User: The target is ribonuclease VapC from Truepera sp.: MPKRYLLDTDLLIAAFRVNRKAVSFMAGLTGDQLVCSTVTYIEVAAGEFRRDPRRDQTLRDMFQGFTLVPLSEEIAKRAGREVVRIGSAVAKLRSGDLAIGATALVERRTLVTRNVKHFALIPGLKIEDWSE
The starting nanobody is: QVQLVQSGGGLVQAGGSLRLSCAASVRIEDLLKIGWYRQAPGKQRELVADIKFFGFTNYADSGKGRFTISRDNAKNTVYLQMNRLKPEDTAVYYCHAKSLLDIDDEAWGQGTQVTVSS

This is the structural model for those sequences.
């Protein structure tokens, strides 16, 4: 069985900027592995709209074929538990990272990201570095 | 700037098959999307099929199950295999691509006539 992935924002942004390692990683995925959080969608969309506000159709084309995992009550509750478990070190995580990591935990998916050091703060999270 | 050169097309009897080709001047795996539209006389140009950046294929209902889009990244070429052709498939077929990085950078091929006789 192919690995169950959750794709982090940094991978998708790098791929959309035609970073060769990111594109190569994405090319090896099956359709069932094209999965990301709606938090990642927010971050990609913000970046695209800063480039050009006319990019609504571009975003739809970019994400066609993806499964978007919404930030559910279950995921939000899990994120809250991880805040407590991480303690004061939670300040080292970016705004959306906790939600993305909690999504990966609840969905039982390996998070694909090059931000290994930061996401490693989240206990039990499986991480694969797409840049290696 | 993307340039697209089409080949294929022609006259075929109903039930027959044709394969259209579209060669791009850039790496097609780096495009936001590439595919085909068609325009019959008196009709609006309509999507037939395309391939998105991550390889997702999309088919219009009119050709679904009969048409297959594919790509050969080594040749920078996208193909449309059209099987079980019907007279209503008669149209000019246009290759179309959009750049990933620049919303204004899109391209159309020169067009190729497909005529399906009954």
């Amino acid at each position: 069985m192919p690995k169950r992935y959750l794709l982090d924002t940094d991978l998708l942004i790098a791929a959309f900027r035609v970073n060769r390692k990111a594109v190569s990683f994405m090319a090896g995925l099956t359709g069932d592995q094209l999965v990301c959080s709606t938090v990642t969608y927010i971050e990609v969309a913000a970046g695209e709209f800063r480039r050009d506000p006319r990019r609504d159709q571009t975003l739809r084309d970019m994400f066609q074929g993806f499964t978007l995992v919404p930030l559910s009550e279950e995921i939000a509750k899990r994120a809250g538990r991880e805040v407590v478990r991480i303690g004061s070190a939670v300040a080292k995580l970016r705004s959306g990272d906790l939600a993305i990591g909690a999504t990966a935990l609840v969905e039982r998916r390996t998070l694909v990201t090059r931000n290994v050091k930061h996401f490693a703060l989240i206990p039990g999270l499986k991480i694969e570095d797409w840049s290696e | 700037q993307v340039q697209l050169v089409q080949s294929g097309g022609g006259l075929v009897q109903a039930g027959g098959s044709l394969r259209l080709s579209c060669a791009a001047s850039v790496r097609i795996e780096d495009l936001l999307k590439i595919g085909w539209y068609r325009q019959a006389p008196g009709k609006q140009r309509e999507l037939v099929a395309d391939i998105k950046f991550f390889g997702f294929t999309n088919y219009a209902d009119s050709g679904k199950g009969r048409f297959t889009i594919s790509r050969d990244n080594a040749k920078n070429t996208v193909y449309l295999q059209m099987n079980r052709l019907k007279p209503e498939d008669t149209a000019v077929y246009y290759c179309h691509a959009k750049s990933l990085l620049d919303i204004d950078d899109e391209a159309w091929g020169q067009g190729t006539q497909v005529t399906v006789s009954s």
How does it sit?

Advisor: Structures here are predictions, and each verdict on binding is computed rather than measured. Numbering is sequential along each chain.

In CDR1, Leu32 rests on target Thr58, Asp61 and Met62, while Asp30 and Lys33 form salt bridges with target Arg20 and Asp61 respectively. In CDR2, Phe53 and Phe54 cover target Ala15 and Phe16, and Phe56 lies along target Gln64 and Gly65. CDR3 reaches target Phe16, Arg51, Arg54 and Arg55.

User: What does Phe53Leu+Leu100Asp do?

Advisor: Predicted affinity is far lower. Both original residues touch target Phe16, and the candidate has no reliable pose. Placing a charge against that ring is a plausible cost.

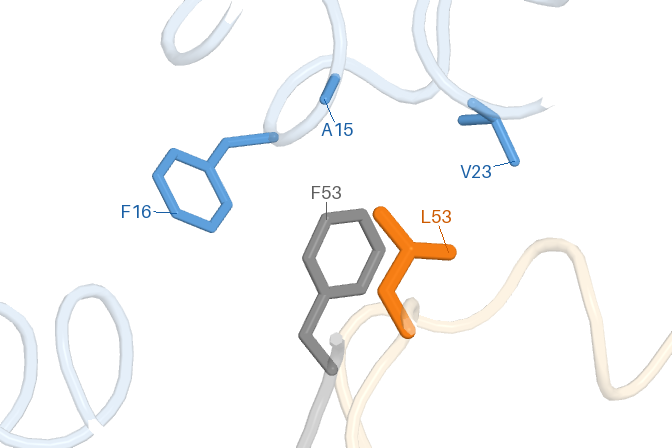
Phe53Leu near target Ala15, Phe16 and Val23, with the old side chain gray, the new orange and target residues blue. Here and below, any dashes link polar atoms that lie close in one sampled model; the text goes by what most predictions agree on, which may be fewer bonds.

User: And Phe53Gln+Leu100Phe?

Advisor: The modelled interface improves, making this the incumbent, on which further mutations build. Gln53 trades packing for a hydrogen bond to the target's Ala15 backbone. Phe100 keeps target Phe16, adding target Met62 and a backbone hydrogen bond to target Arg51. Either mutation may offset binder Phe54 leaving target Phe16.

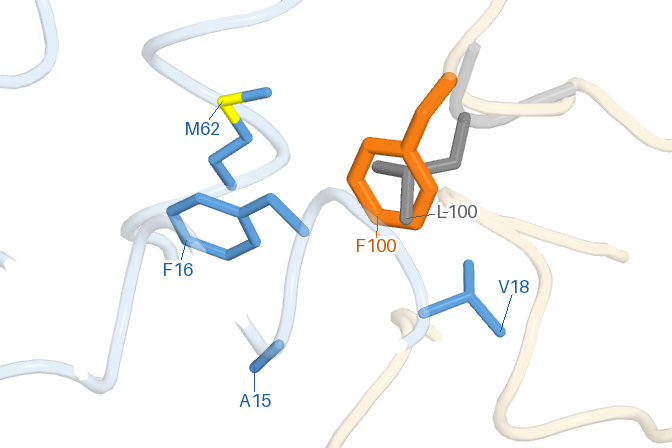
Leu100Phe near target Ala15, Phe16, Val18 and Met62.

User: How about Leu32Asp+Phe54Met?

Advisor: It underperforms severely in silico. No dependable pose remains. Aspartate may be repelled by target Asp61, where leucine packs, but the ring against target Met26 also goes.

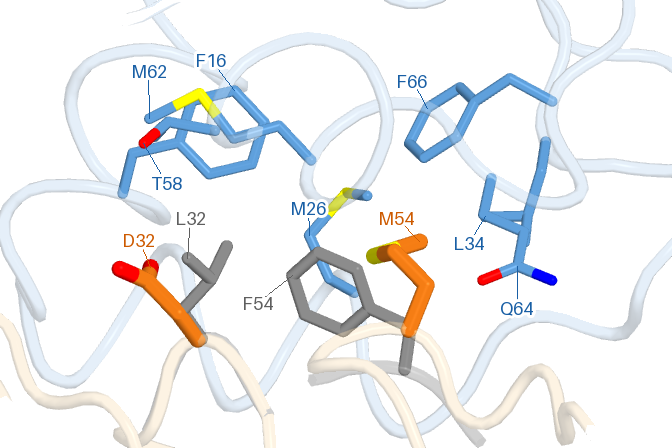
Leu32Asp+Phe54Met laid onto the incumbent's pose, near target Met26, Thr58 and Met62.

User: Leu101Trp+Ile103Trp?

Advisor: A large predicted loss. Trp101 meets target Val18 but forfeits backbone hydrogen bonds to target Arg51 and Arg55. Trp103 leaves target Arg54 and Arg55, only grazing Arg51. Two bulky rings probably displace CDR3.

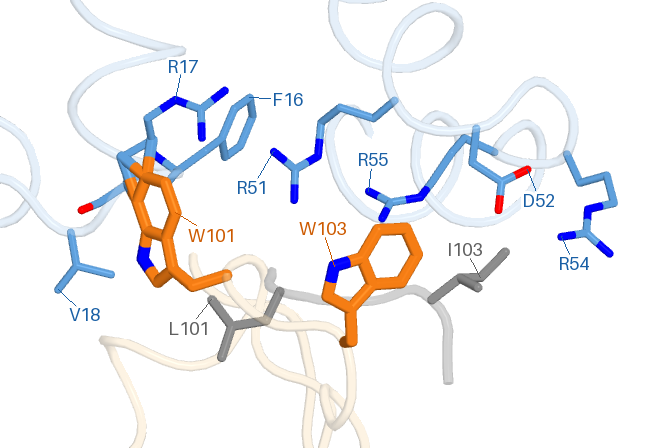
Leu101Trp+Ile103Trp near target Val18, Arg51, Arg54 and Arg55.

User: What happens with Asp30Gly+Leu32Lys?

Advisor: This candidate is predicted to bind far more weakly, and cannot be placed with confidence. Glycine cannot supply the salt bridge to target Arg20, and lysine may suit the surface by target Met62 less well than leucine.

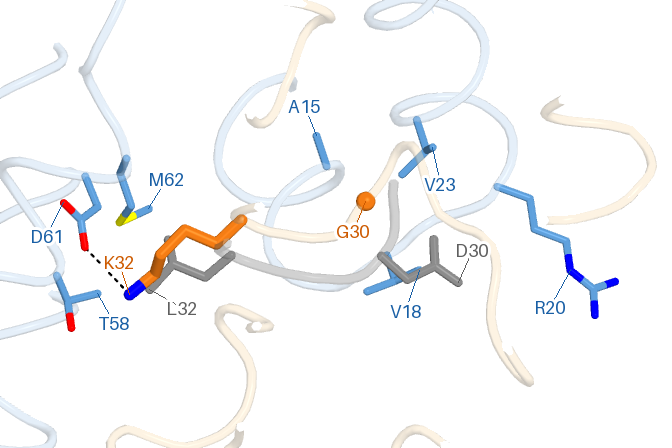
Asp30Gly+Leu32Lys near target Val18, Arg20, Asp61 and Met62.

User: And Phe56Met+Asn58Asp?

Advisor: Predicted affinity is lower. Met56 still lies on target Gln64 and Gly65, and binder position 58 skims target Gln64 either way. The contacts leave the decline unexplained.

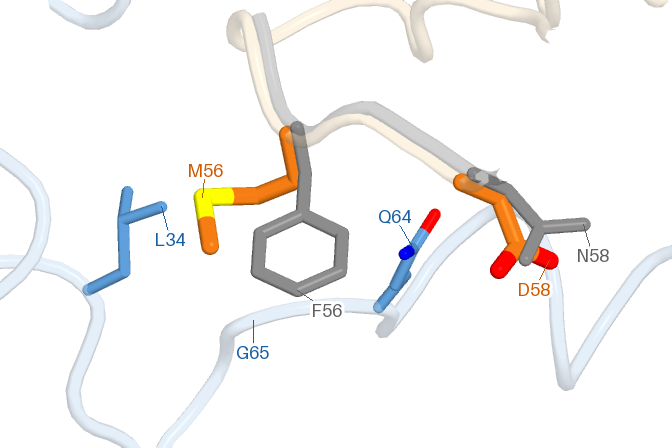
Phe56Met+Asn58Asp near target Leu34, Gln64 and Gly65.

User: Lys33Asn+Leu101Asp?

Advisor: The modelled interface deteriorates sharply. Asn33 reduces the salt bridge with target Asp61 to a hydrogen bond, though binder Lys98 forms a substitute bridge. Asp101 keeps the backbone bond to target Arg51, loses that to Arg55, and forms no salt bridge with either.

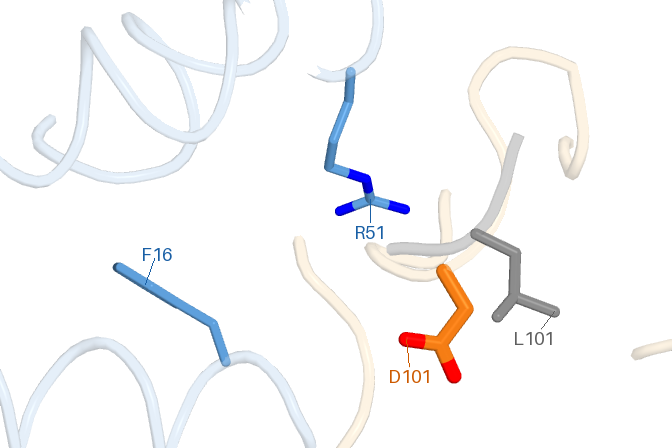
Leu101Asp near target Phe16 and Arg51.

User: What about Phe56Tyr+Phe100Pro?

Advisor: It outperforms the incumbent in silico and replaces it. Tyr56 preserves the contacts with target Gln64 and Gly65. Pro100 keeps target Phe16 but not Met62, and its backbone bond switches from target Arg51 to Arg55. Binder Phe54 gains target Phe16 and Leu34, and binder Leu101 gains target Arg17. Proline's rigidity may shape the loop favorably, but neither mutation is isolated.

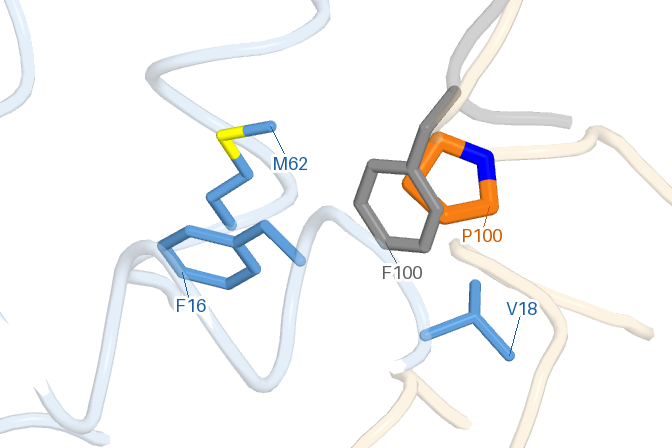
Phe100Pro near target Phe16, Val18 and Met62.

User: Phe54Asp+Tyr56Trp?

Advisor: The predicted loss is large, with no trustworthy pose. Binder Phe54 occupies a hydrophobic patch of target Ala15, Phe16, Met26, Leu34 and Phe66. Burying a carboxylate there is probably costly, and tryptophan's bulk may contribute.

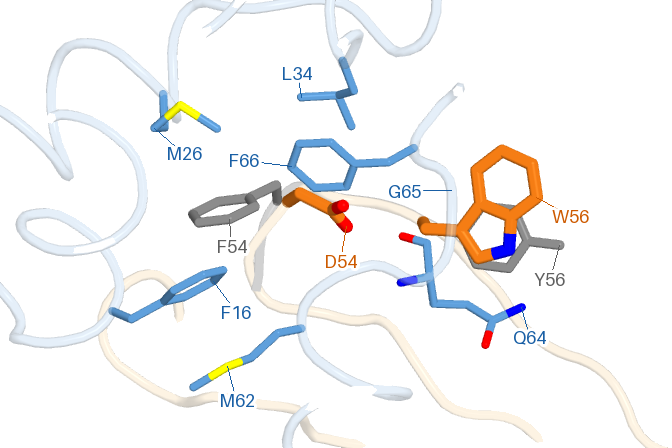
Phe54Asp+Tyr56Trp laid onto the incumbent's pose, near target Phe16, Met26, Gln64 and Phe66.

User: How does Arg27Asp+Gln53Ile fare?

Advisor: It underperforms in silico. Asp27 removes a like-charge encounter with target Arg20, but also the packing against it. Isoleucine's side chain cannot reproduce glutamine's hydrogen bond to target Ala15 and offers little contact instead.

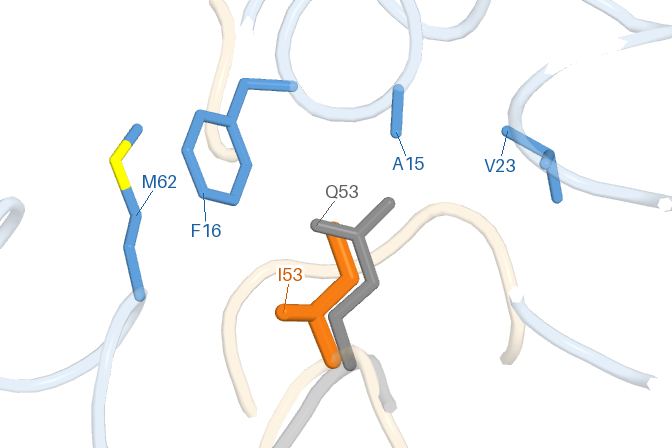
Gln53Ile near target Ala15, Phe16, Val23 and Met62.

User: Leu32Tyr+Gln53Met?

Advisor: Predicted affinity is much lower. Tyr32 retains leucine's contacts and adds a hydrogen bond to target Asp61, but binder Lys52 loses its salt bridge there, perhaps through competition. Met53 also gives up the bond to target Ala15.

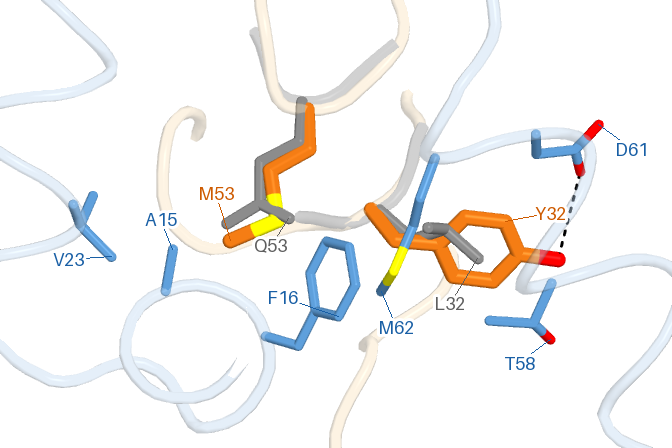
Leu32Tyr+Gln53Met near target Ala15, Thr58, Asp61 and Met62.

User: And Asp30Glu+Lys52Asn?

Advisor: The modelled interface deteriorates greatly. Glu30 still touches target Val18 but loses the salt bridge to target Arg20, suggesting that length matters alongside charge. Asn52 exchanges the bridge with target Asp61 for a hydrogen bond to the target's Gln64 backbone. Binder Lys98 again pairs with that aspartate, apparently without compensating.

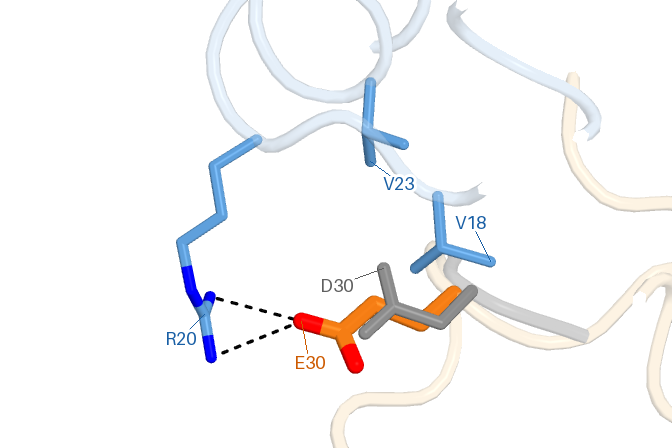
Asp30Glu near target Val18, Arg20 and Val23.

User: Pro100Ile+Leu101Ile?

Advisor: It is predicted to bind more weakly. Ile100 adds target Met62 but drops the backbone bond to target Arg55, and Ile101 loses target Arg17. Adjacent beta-branched residues may fit this loop poorly.

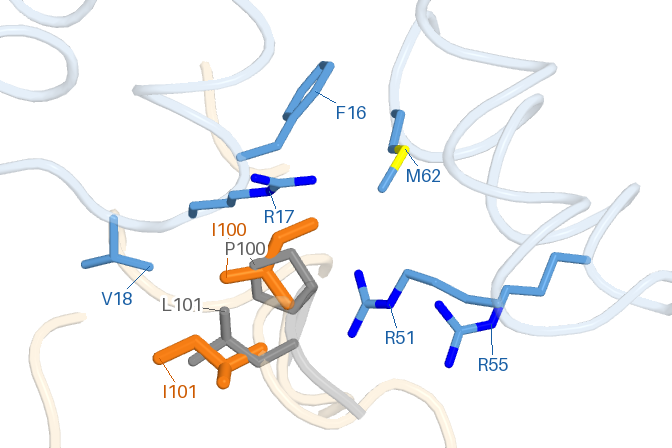
Pro100Ile+Leu101Ile near target Phe16, Arg17, Arg55 and Met62.

User: What does Lys52Phe+Leu101Ile give?

Advisor: A predicted loss. Phe52 still touches target Asp61 and Gln64 but cannot form a salt bridge, which passes to binder Lys98. Ile101 again misses target Arg17, so either mutation could be responsible.

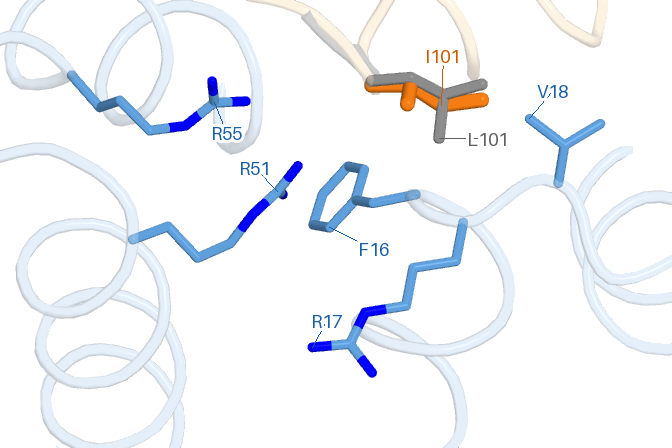
Leu101Ile near target Arg17, Val18 and Arg51.

User: Pro100Ala+Ile103Pro?

Advisor: Predicted affinity is essentially unchanged, and the incumbent stays. Ala100 only brushes target Phe16 and Val18, while position 103 shifts from target Arg54 to Thr58. New hydrogen bonds from binder Lys52 and Asn58 to target Gln64 may balance the lost contacts.

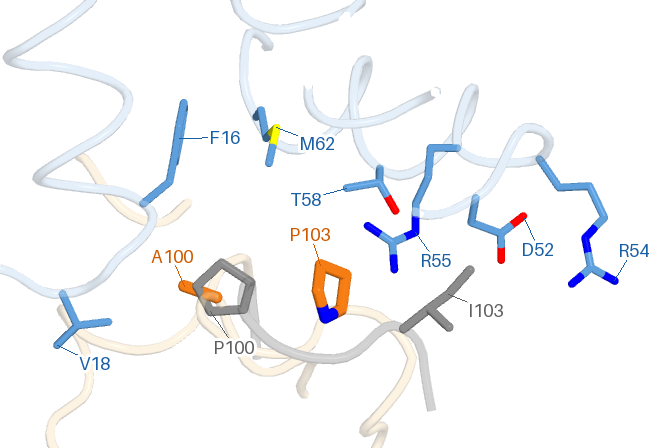
Pro100Ala+Ile103Pro near target Phe16, Val18, Arg54 and Thr58.

User: And Tyr56Asn+Asp104Glu?

Advisor: This candidate underperforms in silico. Asn56 keeps tyrosine's partners and bonds to the target's Gln64 backbone. However, the longer Glu104 loses the salt bridge to target Arg54, and binder Lys52 loses its own to target Asp61, probably outweighing the new hydrogen bonds.

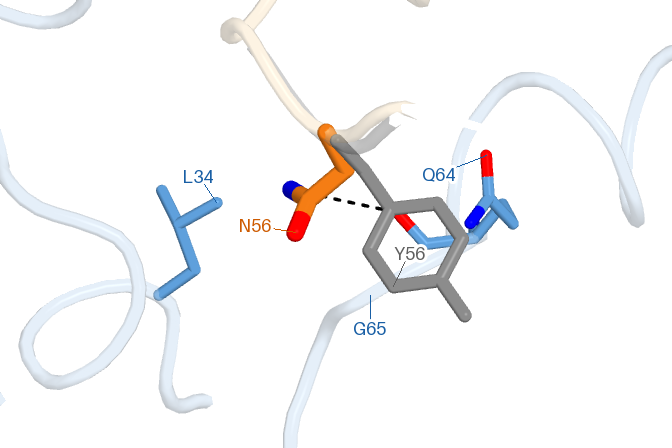
Tyr56Asn near target Leu34, Gln64 and Gly65.

User: Which design comes out best?

Advisor: The one carrying Phe53Gln+Phe56Tyr+Leu100Pro, which has a confidently modelled interface and is predicted to bind far more tightly than the start: QVQLVQSGGGLVQAGGSLRLSCAASVRIEDLLKIGWYRQAPGKQRELVADIKQFGYTNYADSGKGRFTISRDNAKNTVYLQMNRLKPEDTAVYYCHAKSPLDIDDEAWGQGTQVTVSS

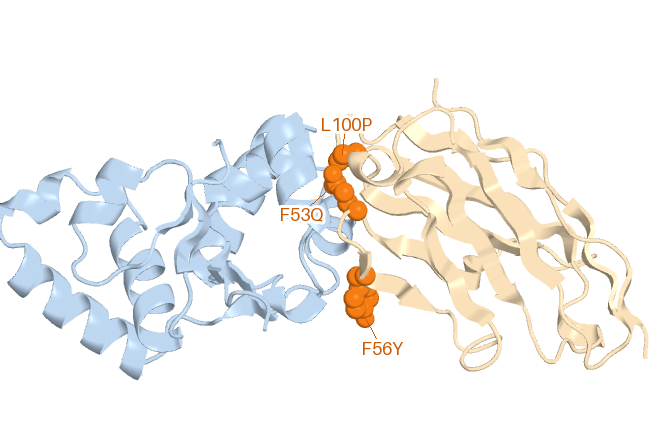
The final complex, target pale blue and binder pale orange, with side chains differing from the start as orange spheres.

User: What does this target want from a binder?

Advisor: Mutations come in pairs, so individual preferences are inferences. The predictions favor hydrophobic anchors: Phe54 in the patch around target Phe16 and Met26, Leu32 by target Met62, and an aromatic Tyr56 along target Gln64 and Gly65. Around these, they favor Gln53 bonding to the target's Ala15 backbone, Lys33 and Lys52 pairing with target Asp61, and short acidic Asp30 and Asp104 facing target Arg20 and Arg54. In CDR3 they favor Pro100 and Leu101, with backbone bonds to target Arg55 and Arg51, though Ala100 together with Pro103 is tolerated.

They disfavor charges at binder positions 32, 54, 100 and 101, paired tryptophans in CDR3, and swaps that break a salt bridge, even ones as conservative as aspartate to glutamate.